The starting design is a nanobody modelled against an Mth938-like domain-containing protein, which it meets with both its CDR loops and its framework.

Target: MLTDKPSPKIDDFRFGRIIINNKPYHHDVIIFPDHIKPNWRRKEGHMLYVEDLEEVLAYSPDKLIVGCGTFSKMKVPESTLEILKSKGINVVVQKTQEACKTYNQLKQKSNIVAALHLTC

Starting design: EVQLVESGGGLVQPGGSLRLSCAASGVTSSILAMGWFRQAPGKGREFVATHLTLLGLDRTNYADSVKGRFTISRDNAGNSVYLQMNSLRAEDTAVYYCLFKIAKGSSPSDSTRYWGQGTQVTVSS

The two are predicted to dock like this:
């Protein structure tokens, strides 16, 4: 009988740096239940389009937590939210400090992914 | 009641091929996504491949570890999903689970993930 590996835990977040399972990351990340995608880049740096979330759509989580930066400079168009909803993905958009707290609180209760912008 | 049954697993030598099938029964609502995950001994369940329709177009996605070797497909009715696995390696050894994500009623924002029982794939000399 194989046991599930626990989802990654966010240990700390500061502007431009996040520590996940005791490992530091200095660029944007997506946290999946089974892996971490480092160095996540968007086609348009301040906009989150569905094309930037193709791996998230493929993973098909129940919930996506979006950290939109410390100053909310990354915007999530309504069209992106509608496409995610159409695939059964509930989306929470928060400033990244709050998104980290929400992720840690919920990661054990549902199948969730966090897409985190670490700077502005 | 939705039920998923995987089949097609077995023992194969490195470099060999297998085709997995997953048939869904009891589906009464829209299927939002179909896919395959796997779980190796001592590891968590990991993503392998997904098929979904986005804006009227079929989209397929693969984990990097299987790109170019595995192909996901479905039947015309959309109630079965397949995984063609070529050029198999020892690290592909795992129990493979199919996943269907199915809407609750008429709203896709409220959905359920259904898993099959799993089929064992063993790649060994």
């Amino acid at each position: 009988m194989l046991t599930d590996k626990p989802s990654p835990k966010i240990d700390d977040f500061r502007f431009g740096r996040i520590i996940i399972n005791n490992k530091p990351y200095h660029h944007d990340v997506i946290i999946f239940p089974d892996h971490i995608k480092p160095n996540w880049r968007r086609k348009e740096g301040h906009m989150l389009y569905v094309e930037d979330l193709e791996e998230v759509l493929a993973y098909s989580p129940d919930k996506l937590i979006v950290g939109c930066g410390t100053f909310s400079k990354m915007k999530v168009p309504e069209s992106t939210l509608e496409i995610l909803k159409s695939k059964g993905i509930n989306v929470v958009v928060q400033k990244t400090q709050e998104a980290c707290k929400t992720y840690n609180q919920l990661k054990q209760k549902s199948n969730i992914v966090a897409a985190l912008h670490l700077t502005c | 009641e939705v039920q998923l049954v995987e089949s097609g697993g077995g023992l194969v030598q490195p470099g060999g091929s297998l085709r997995l099938s997953c048939a869904a029964s009891g589906v009464t609502s829209s299927i939002l996504a179909m896919g395959w995950f796997r779980q190796a001994p001592g590891k968590g369940r990991e993503f392998v491949a997904t098929h979904l329709t986005l804006l009227g177009l079929d989209r397929t996605n693969y984990a990097d570890s299987v790109k170019g070797r595995f192909t996901i497909s479905r039947d015309n009715a959309g109630n079965s999903v397949y995984l063609q696995m070529n050029s198999l390696r020892a690290e592909d050894t795992a129990v493979y689970y199919c996943l269907f994500k199915i809407a609750k009623g008429s709203s896709p924002s409220d959905s359920t993930r259904y898993w099959g029982q799993g089929t064992q794939v063993t790649v060994s000399s």

The binder's framework lies against target Asp34, Ala58 and Tyr59. CDR2 reaches the target helix bearing Glu54 and Leu57, CDR1 touches target Lys87, and CDR3 meets target Ser60 and the stretch from Lys85 to Gly88. Numbering is sequential along each chain, with no antibody scheme.

Every structure and every effect on binding described here is computed, not measured. Each step edits the baseline, the best binder so far.

## Step 1: L32Y

Problem: What does L32Y do in CDR1?

Solution: It is predicted to impair binding sharply. Binder Leu32 rests against target Lys87, and the variant has no reliable pose. Tyrosine may be too bulky here.

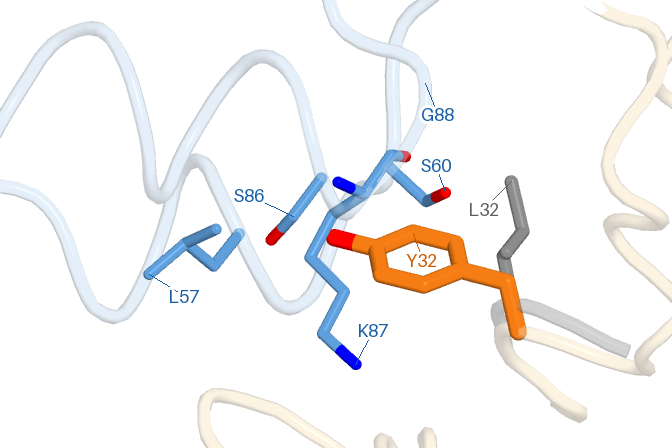
L32Y is overlaid on the baseline pose near target Ser60 and Lys87, with the old side chain gray, the new orange and target residues blue. The close-ups each come from a single predicted structure, whose polar contacts are dashed; a bond that most other predictions lack is treated as absent in the text.

## Step 2: L54E

Problem: How does L54E fare in CDR2?

Solution: It is far inferior by the score. Binder Leu54 only grazes target Ile83 and Lys87, yet the variant cannot be placed confidently. Such light contacts explain little, though a charge near nonpolar surface may be costly.

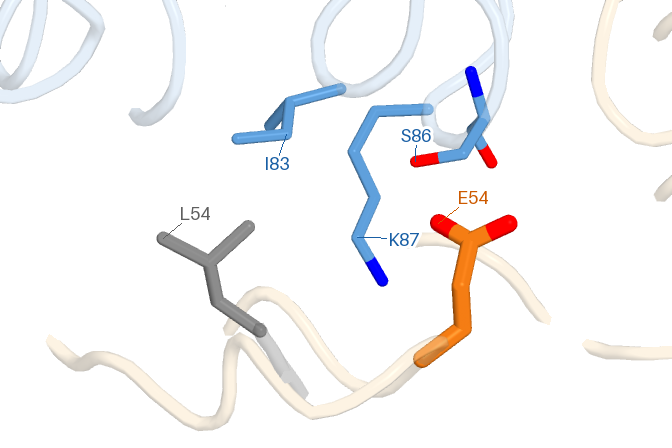
L54E is overlaid on the baseline pose near target Ile83 and Lys87.

## Step 3: L52W and S107D

Problem: What follows from L52W in CDR2 with S107D in CDR3?

Solution: The pair impairs predicted binding. Tryptophan extends leucine's contact with target Leu57 to Glu54 and Ala58, while binder position 107 makes no steady contact either way. The broader packing leaves the loss unexplained.

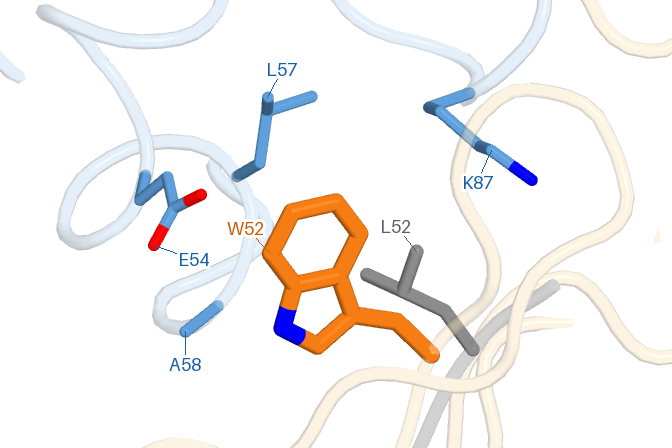
L52W is shown with target Glu54, Leu57 and Ala58.

## Step 4: L52F and T53E

Problem: What do L52F and T53E do together in CDR2?

Solution: They are predicted to improve binding, and both enter the baseline. Binder Phe52 covers target Ala58 as well as Leu57. Binder Glu53 keeps the backbone hydrogen bond to target Lys87 and adds a salt bridge to it. The nonpolar packing, the charge pairing or both could be responsible.

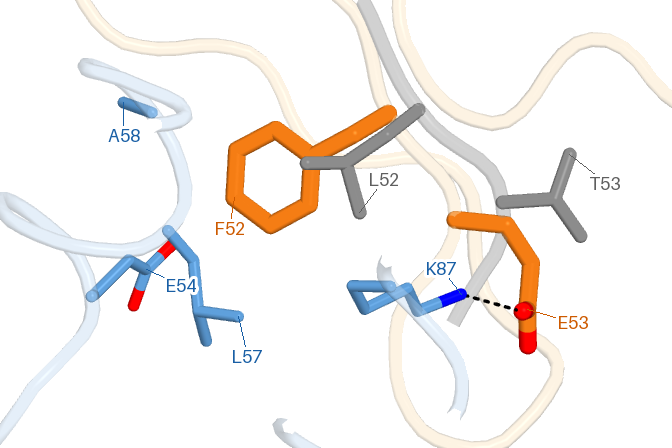
L52F and T53E appear with target Leu57, Ala58 and Lys87.

## Step 5: R59N

Problem: How does R59N in CDR2 compare?

Solution: Predicted binding is greatly impaired. Binder Arg59 forms a salt bridge with target Glu54, whereas asparagine makes no lasting contact, probably lacking both the reach and the charge.

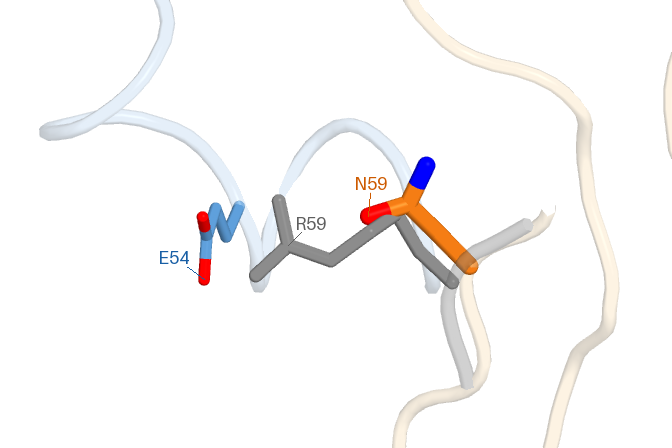
R59N is shown with target Glu54.

## Step 6: T50I and S109A

Problem: What comes of T50I in CDR2 with S109A in CDR3?

Solution: By the score, the variant is far inferior, and its pose is uncertain. Binder Thr50 touches target Ala58 and hydrogen-bonds to its backbone, while binder Ser109 lies against target Lys85. Both edits remove a hydroxyl, and either could be at fault.

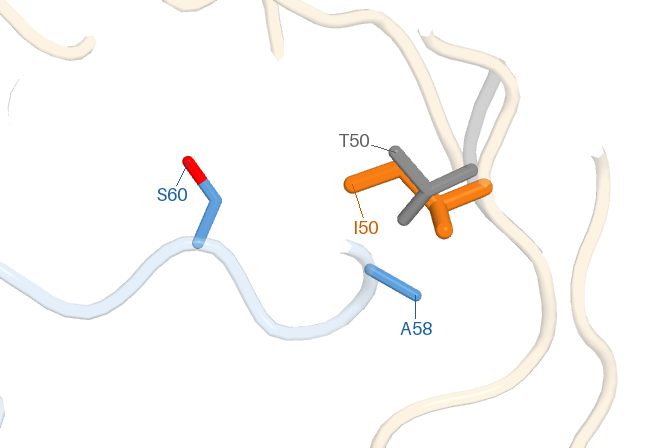
T50I appears with target Ala58 and Ser60.

## Step 7: F52N

Problem: What is the effect of F52N in CDR2?

Solution: It severely impairs predicted binding. Phenylalanine covers target Leu57 and Ala58, but asparagine merely brushes Leu57. A small polar group seems poorly matched to this hydrophobic patch.

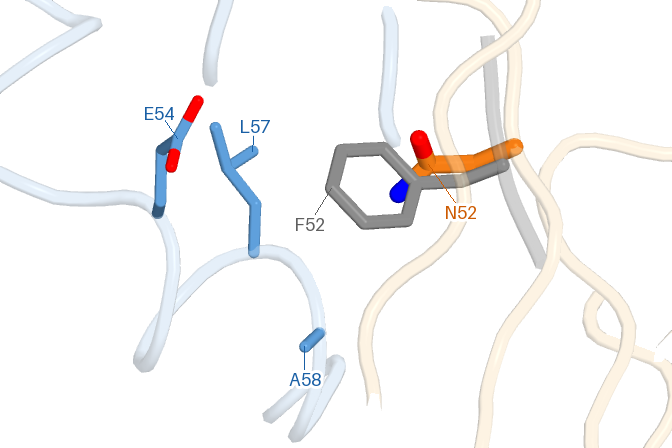
F52N is shown with target Leu57 and Ala58.

## Step 8: F52M and K101Y

Problem: How do F52M in CDR2 and K101Y in CDR3 fare?

Solution: They are far inferior by the score, with no dependable pose. Binder Lys101 hydrogen-bonds to target Ser60 and the backbones of Pro61, Lys87 and Gly88. Tyrosine is unlikely to reproduce that network, though losing the ring at binder position 52 may also matter.

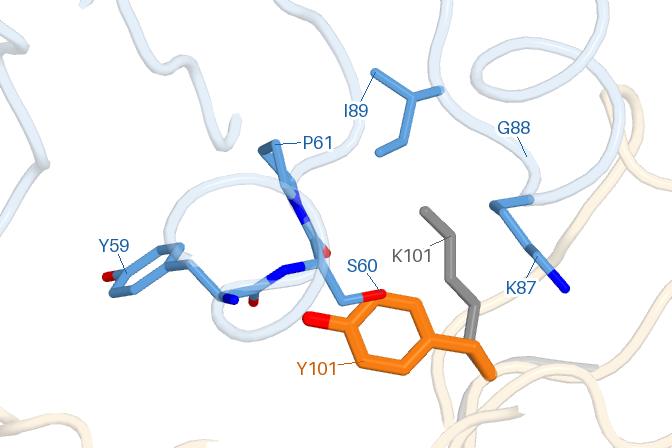
K101Y is overlaid on the baseline pose near target Ser60, Pro61 and Gly88.

## Step 9: L55F and P108S

Problem: What happens with L55F in CDR2 and P108S in CDR3?

Solution: Predicted binding is essentially unchanged, so neither is kept. Phenylalanine presses on target Val50, Glu51 and Ile83, which leucine hardly reaches. Serine retains proline's contacts and adds a hydrogen bond to the backbone of target Ser86. These extra contacts bring no evident net benefit.

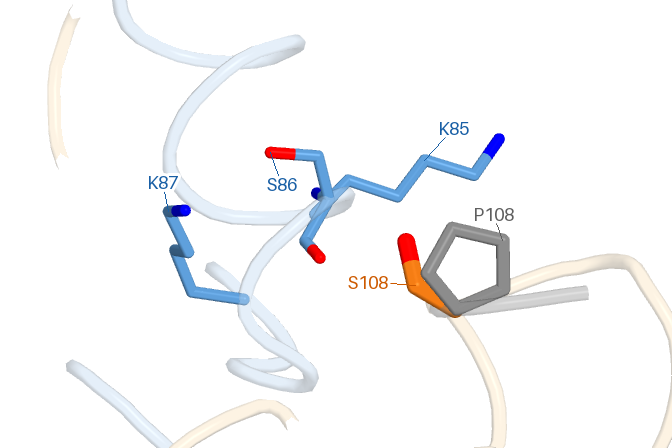
P108S appears with target Lys85, Ser86 and Lys87.

## Step 10: T50I and R113H

Problem: What does T50I in CDR2 do alongside R113H in CDR3?

Solution: The pair is predicted to impair binding heavily, and no trustworthy pose emerges. Binder Thr50 and Arg113 hydrogen-bond to the target backbone at Ala58 and Ser60, respectively. Isoleucine's side chain cannot donate such a bond, and histidine may be too short.

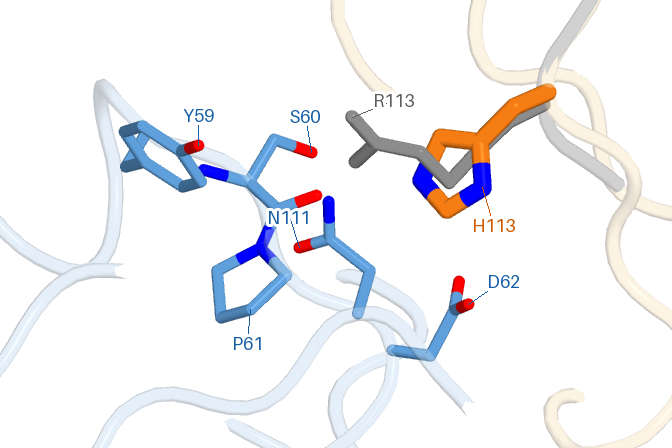
R113H is overlaid on the baseline pose near target Ser60 and Asn111.

## Step 11: F52H and R59S

Problem: How does CDR2 respond to F52H with R59S?

Solution: The result is far inferior by the score and cannot be positioned reliably. Histidine puts a more polar ring where phenylalanine meets target Leu57 and Ala58, and serine cannot form a salt bridge with target Glu54. Steps 5 and 7 suggest that both edits could contribute.

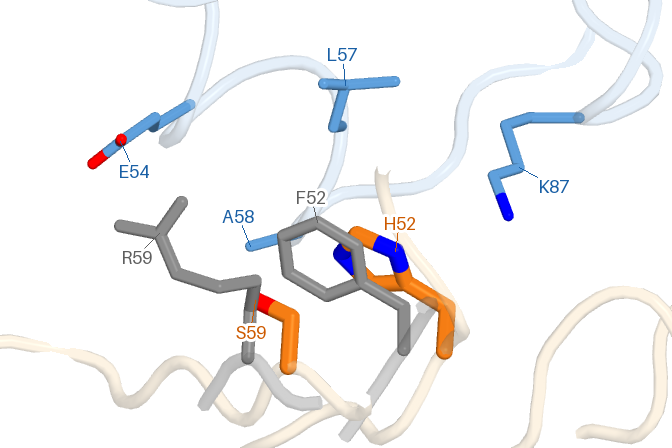
F52H and R59S are shown with target Glu54, Leu57 and Ala58.

## Step 12: S29G and P108S

Problem: What follows from S29G in CDR1 with P108S in CDR3?

Solution: The pair is superior by the score and joins the baseline. Binder Ser108 stays against target Ser86 and hydrogen-bonds to the backbones of Lys85 and Ser86, while the backbone bond to target Gly88 drops away. Binder position 29 has no steady contact before or after. Since P108S also appears in the neutral step 9, glycine may help through loop shape, but neither edit is tested alone.

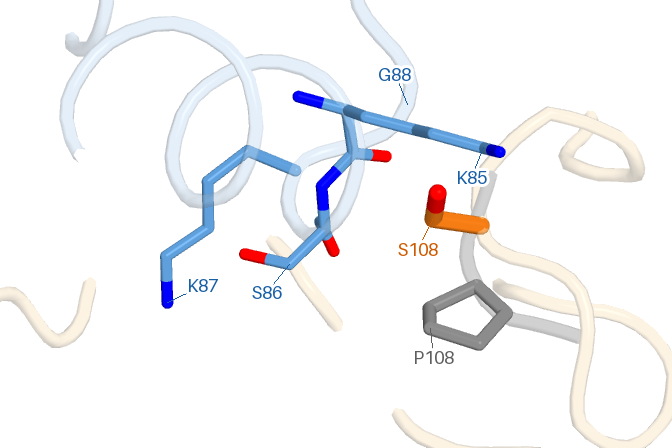
P108S appears with target Lys85, Ser86 and Gly88.

## Step 13: A33V

Problem: What does A33V do in CDR1?

Solution: It improves predicted binding and is carried forward. Alanine scarcely reaches target Ser60, whereas valine sits against it. The branched side chain plausibly fills a small gap.

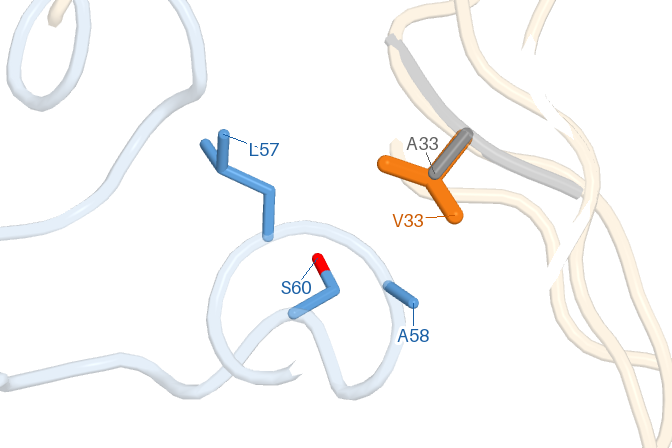
A33V is shown with target Leu57, Ala58 and Ser60.

## Step 14: V33K and S108N

Problem: How do V33K in CDR1 and S108N in CDR3 compare?

Solution: They are far inferior by the score, leaving no convincing pose. Binder Val33 and Ser108 rest on target Ser60 and Ser86, respectively. A long, charged lysine may not fit valine's space, though asparagine could share the blame.

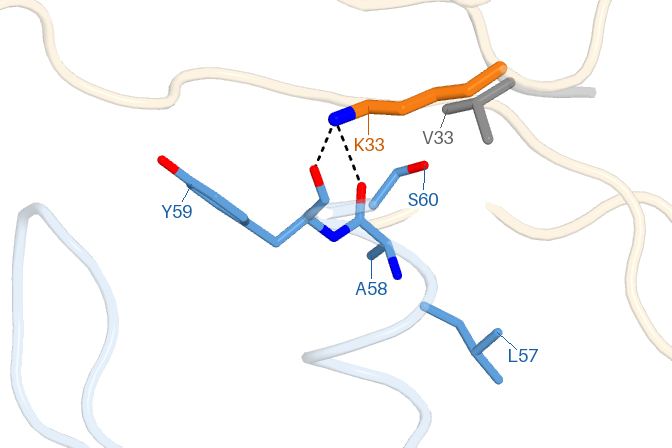
V33K appears with target Ala58, Tyr59 and Ser60.

## Step 15: E53V and L54F

Problem: What comes of E53V and L54F in CDR2?

Solution: Binding is predicted to be strongly impaired. Valine keeps the backbone hydrogen bond to target Lys87 but loses the salt bridge. Binder Leu54 lies on target Val50 and Leu57 in this baseline, and phenylalanine adds target Glu51 and Glu54. The lost charge pair, the bulkier ring or both may be the cause.

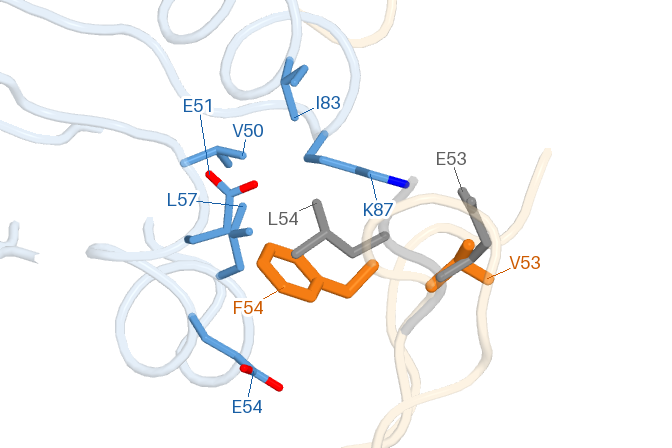
E53V and L54F are shown with target Val50, Leu57 and Lys87.

## Step 16: V33A and L54I

Problem: What happens with V33A in CDR1 and L54I in CDR2?

Solution: The variant is inferior by the score. Alanine loosens the contact with target Ser60, reversing step 13, and isoleucine only skims target Val50, Glu54, Leu57 and Ile83. Binder Glu53 also loses its salt bridge. Together these changes appear to outweigh a hydrogen bond gained from binder Ser108 to the backbone of target Lys85.

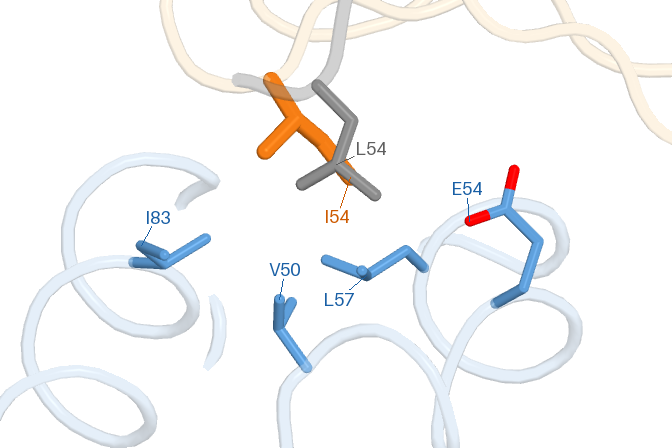
L54I appears with target Val50, Glu54, Leu57 and Ile83.

## What the target favors

The best design comes from step 13. It carries S29G, A33V, L52F, T53E and P108S, has a confidently predicted interface, and is far superior to the start by the score.

Final design: EVQLVESGGGLVQPGGSLRLSCAASGVTGSILVMGWFRQAPGKGREFVATHFELLGLDRTNYADSVKGRFTISRDNAGNSVYLQMNSLRAEDTAVYYCLFKIAKGSSSSDSTRYWGQGTQVTVSS

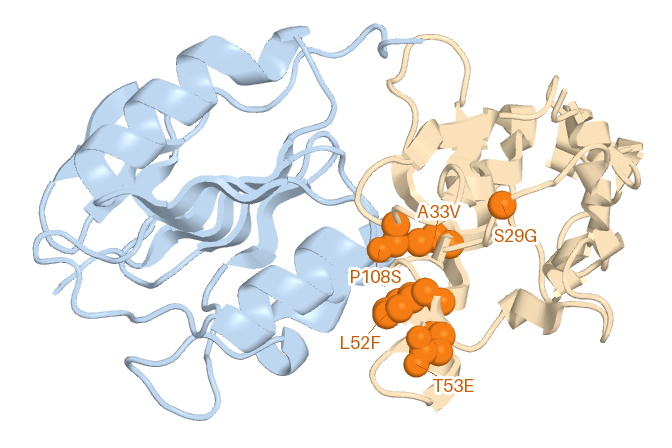
The final complex shows the target in pale blue and the binder in pale orange, with side chains changed from the start as orange spheres.

The predictions favor nonpolar binder side chains of fitting size: Phe52 over target Leu57 and Ala58, Val33 against target Ser60, Leu54 on target Val50 and Leu57, and Leu32 beside target Lys87. They also favor complementary charges, with binder Glu53 at target Lys87 and binder Arg59 at target Glu54, although the latter pair shows only packing in the final model.

Binder Thr50, Lys101 and Arg113 hydrogen-bond to the target backbone and appear worth keeping, as does a small serine at binder position 108, though all are tested only in paired edits. The framework contacts from binder Phe37, Glu46, Phe47 and Asn61 persist but are untested.

On the binder, the predictions argue against a small polar residue at 52, a negative charge at 54, tyrosine at 32 and a short neutral side chain at 59. Bulk alone is a poor guide: the variants carrying Trp52, Phe54 or Phe55 touch more of the target at those positions, yet none improves predicted binding.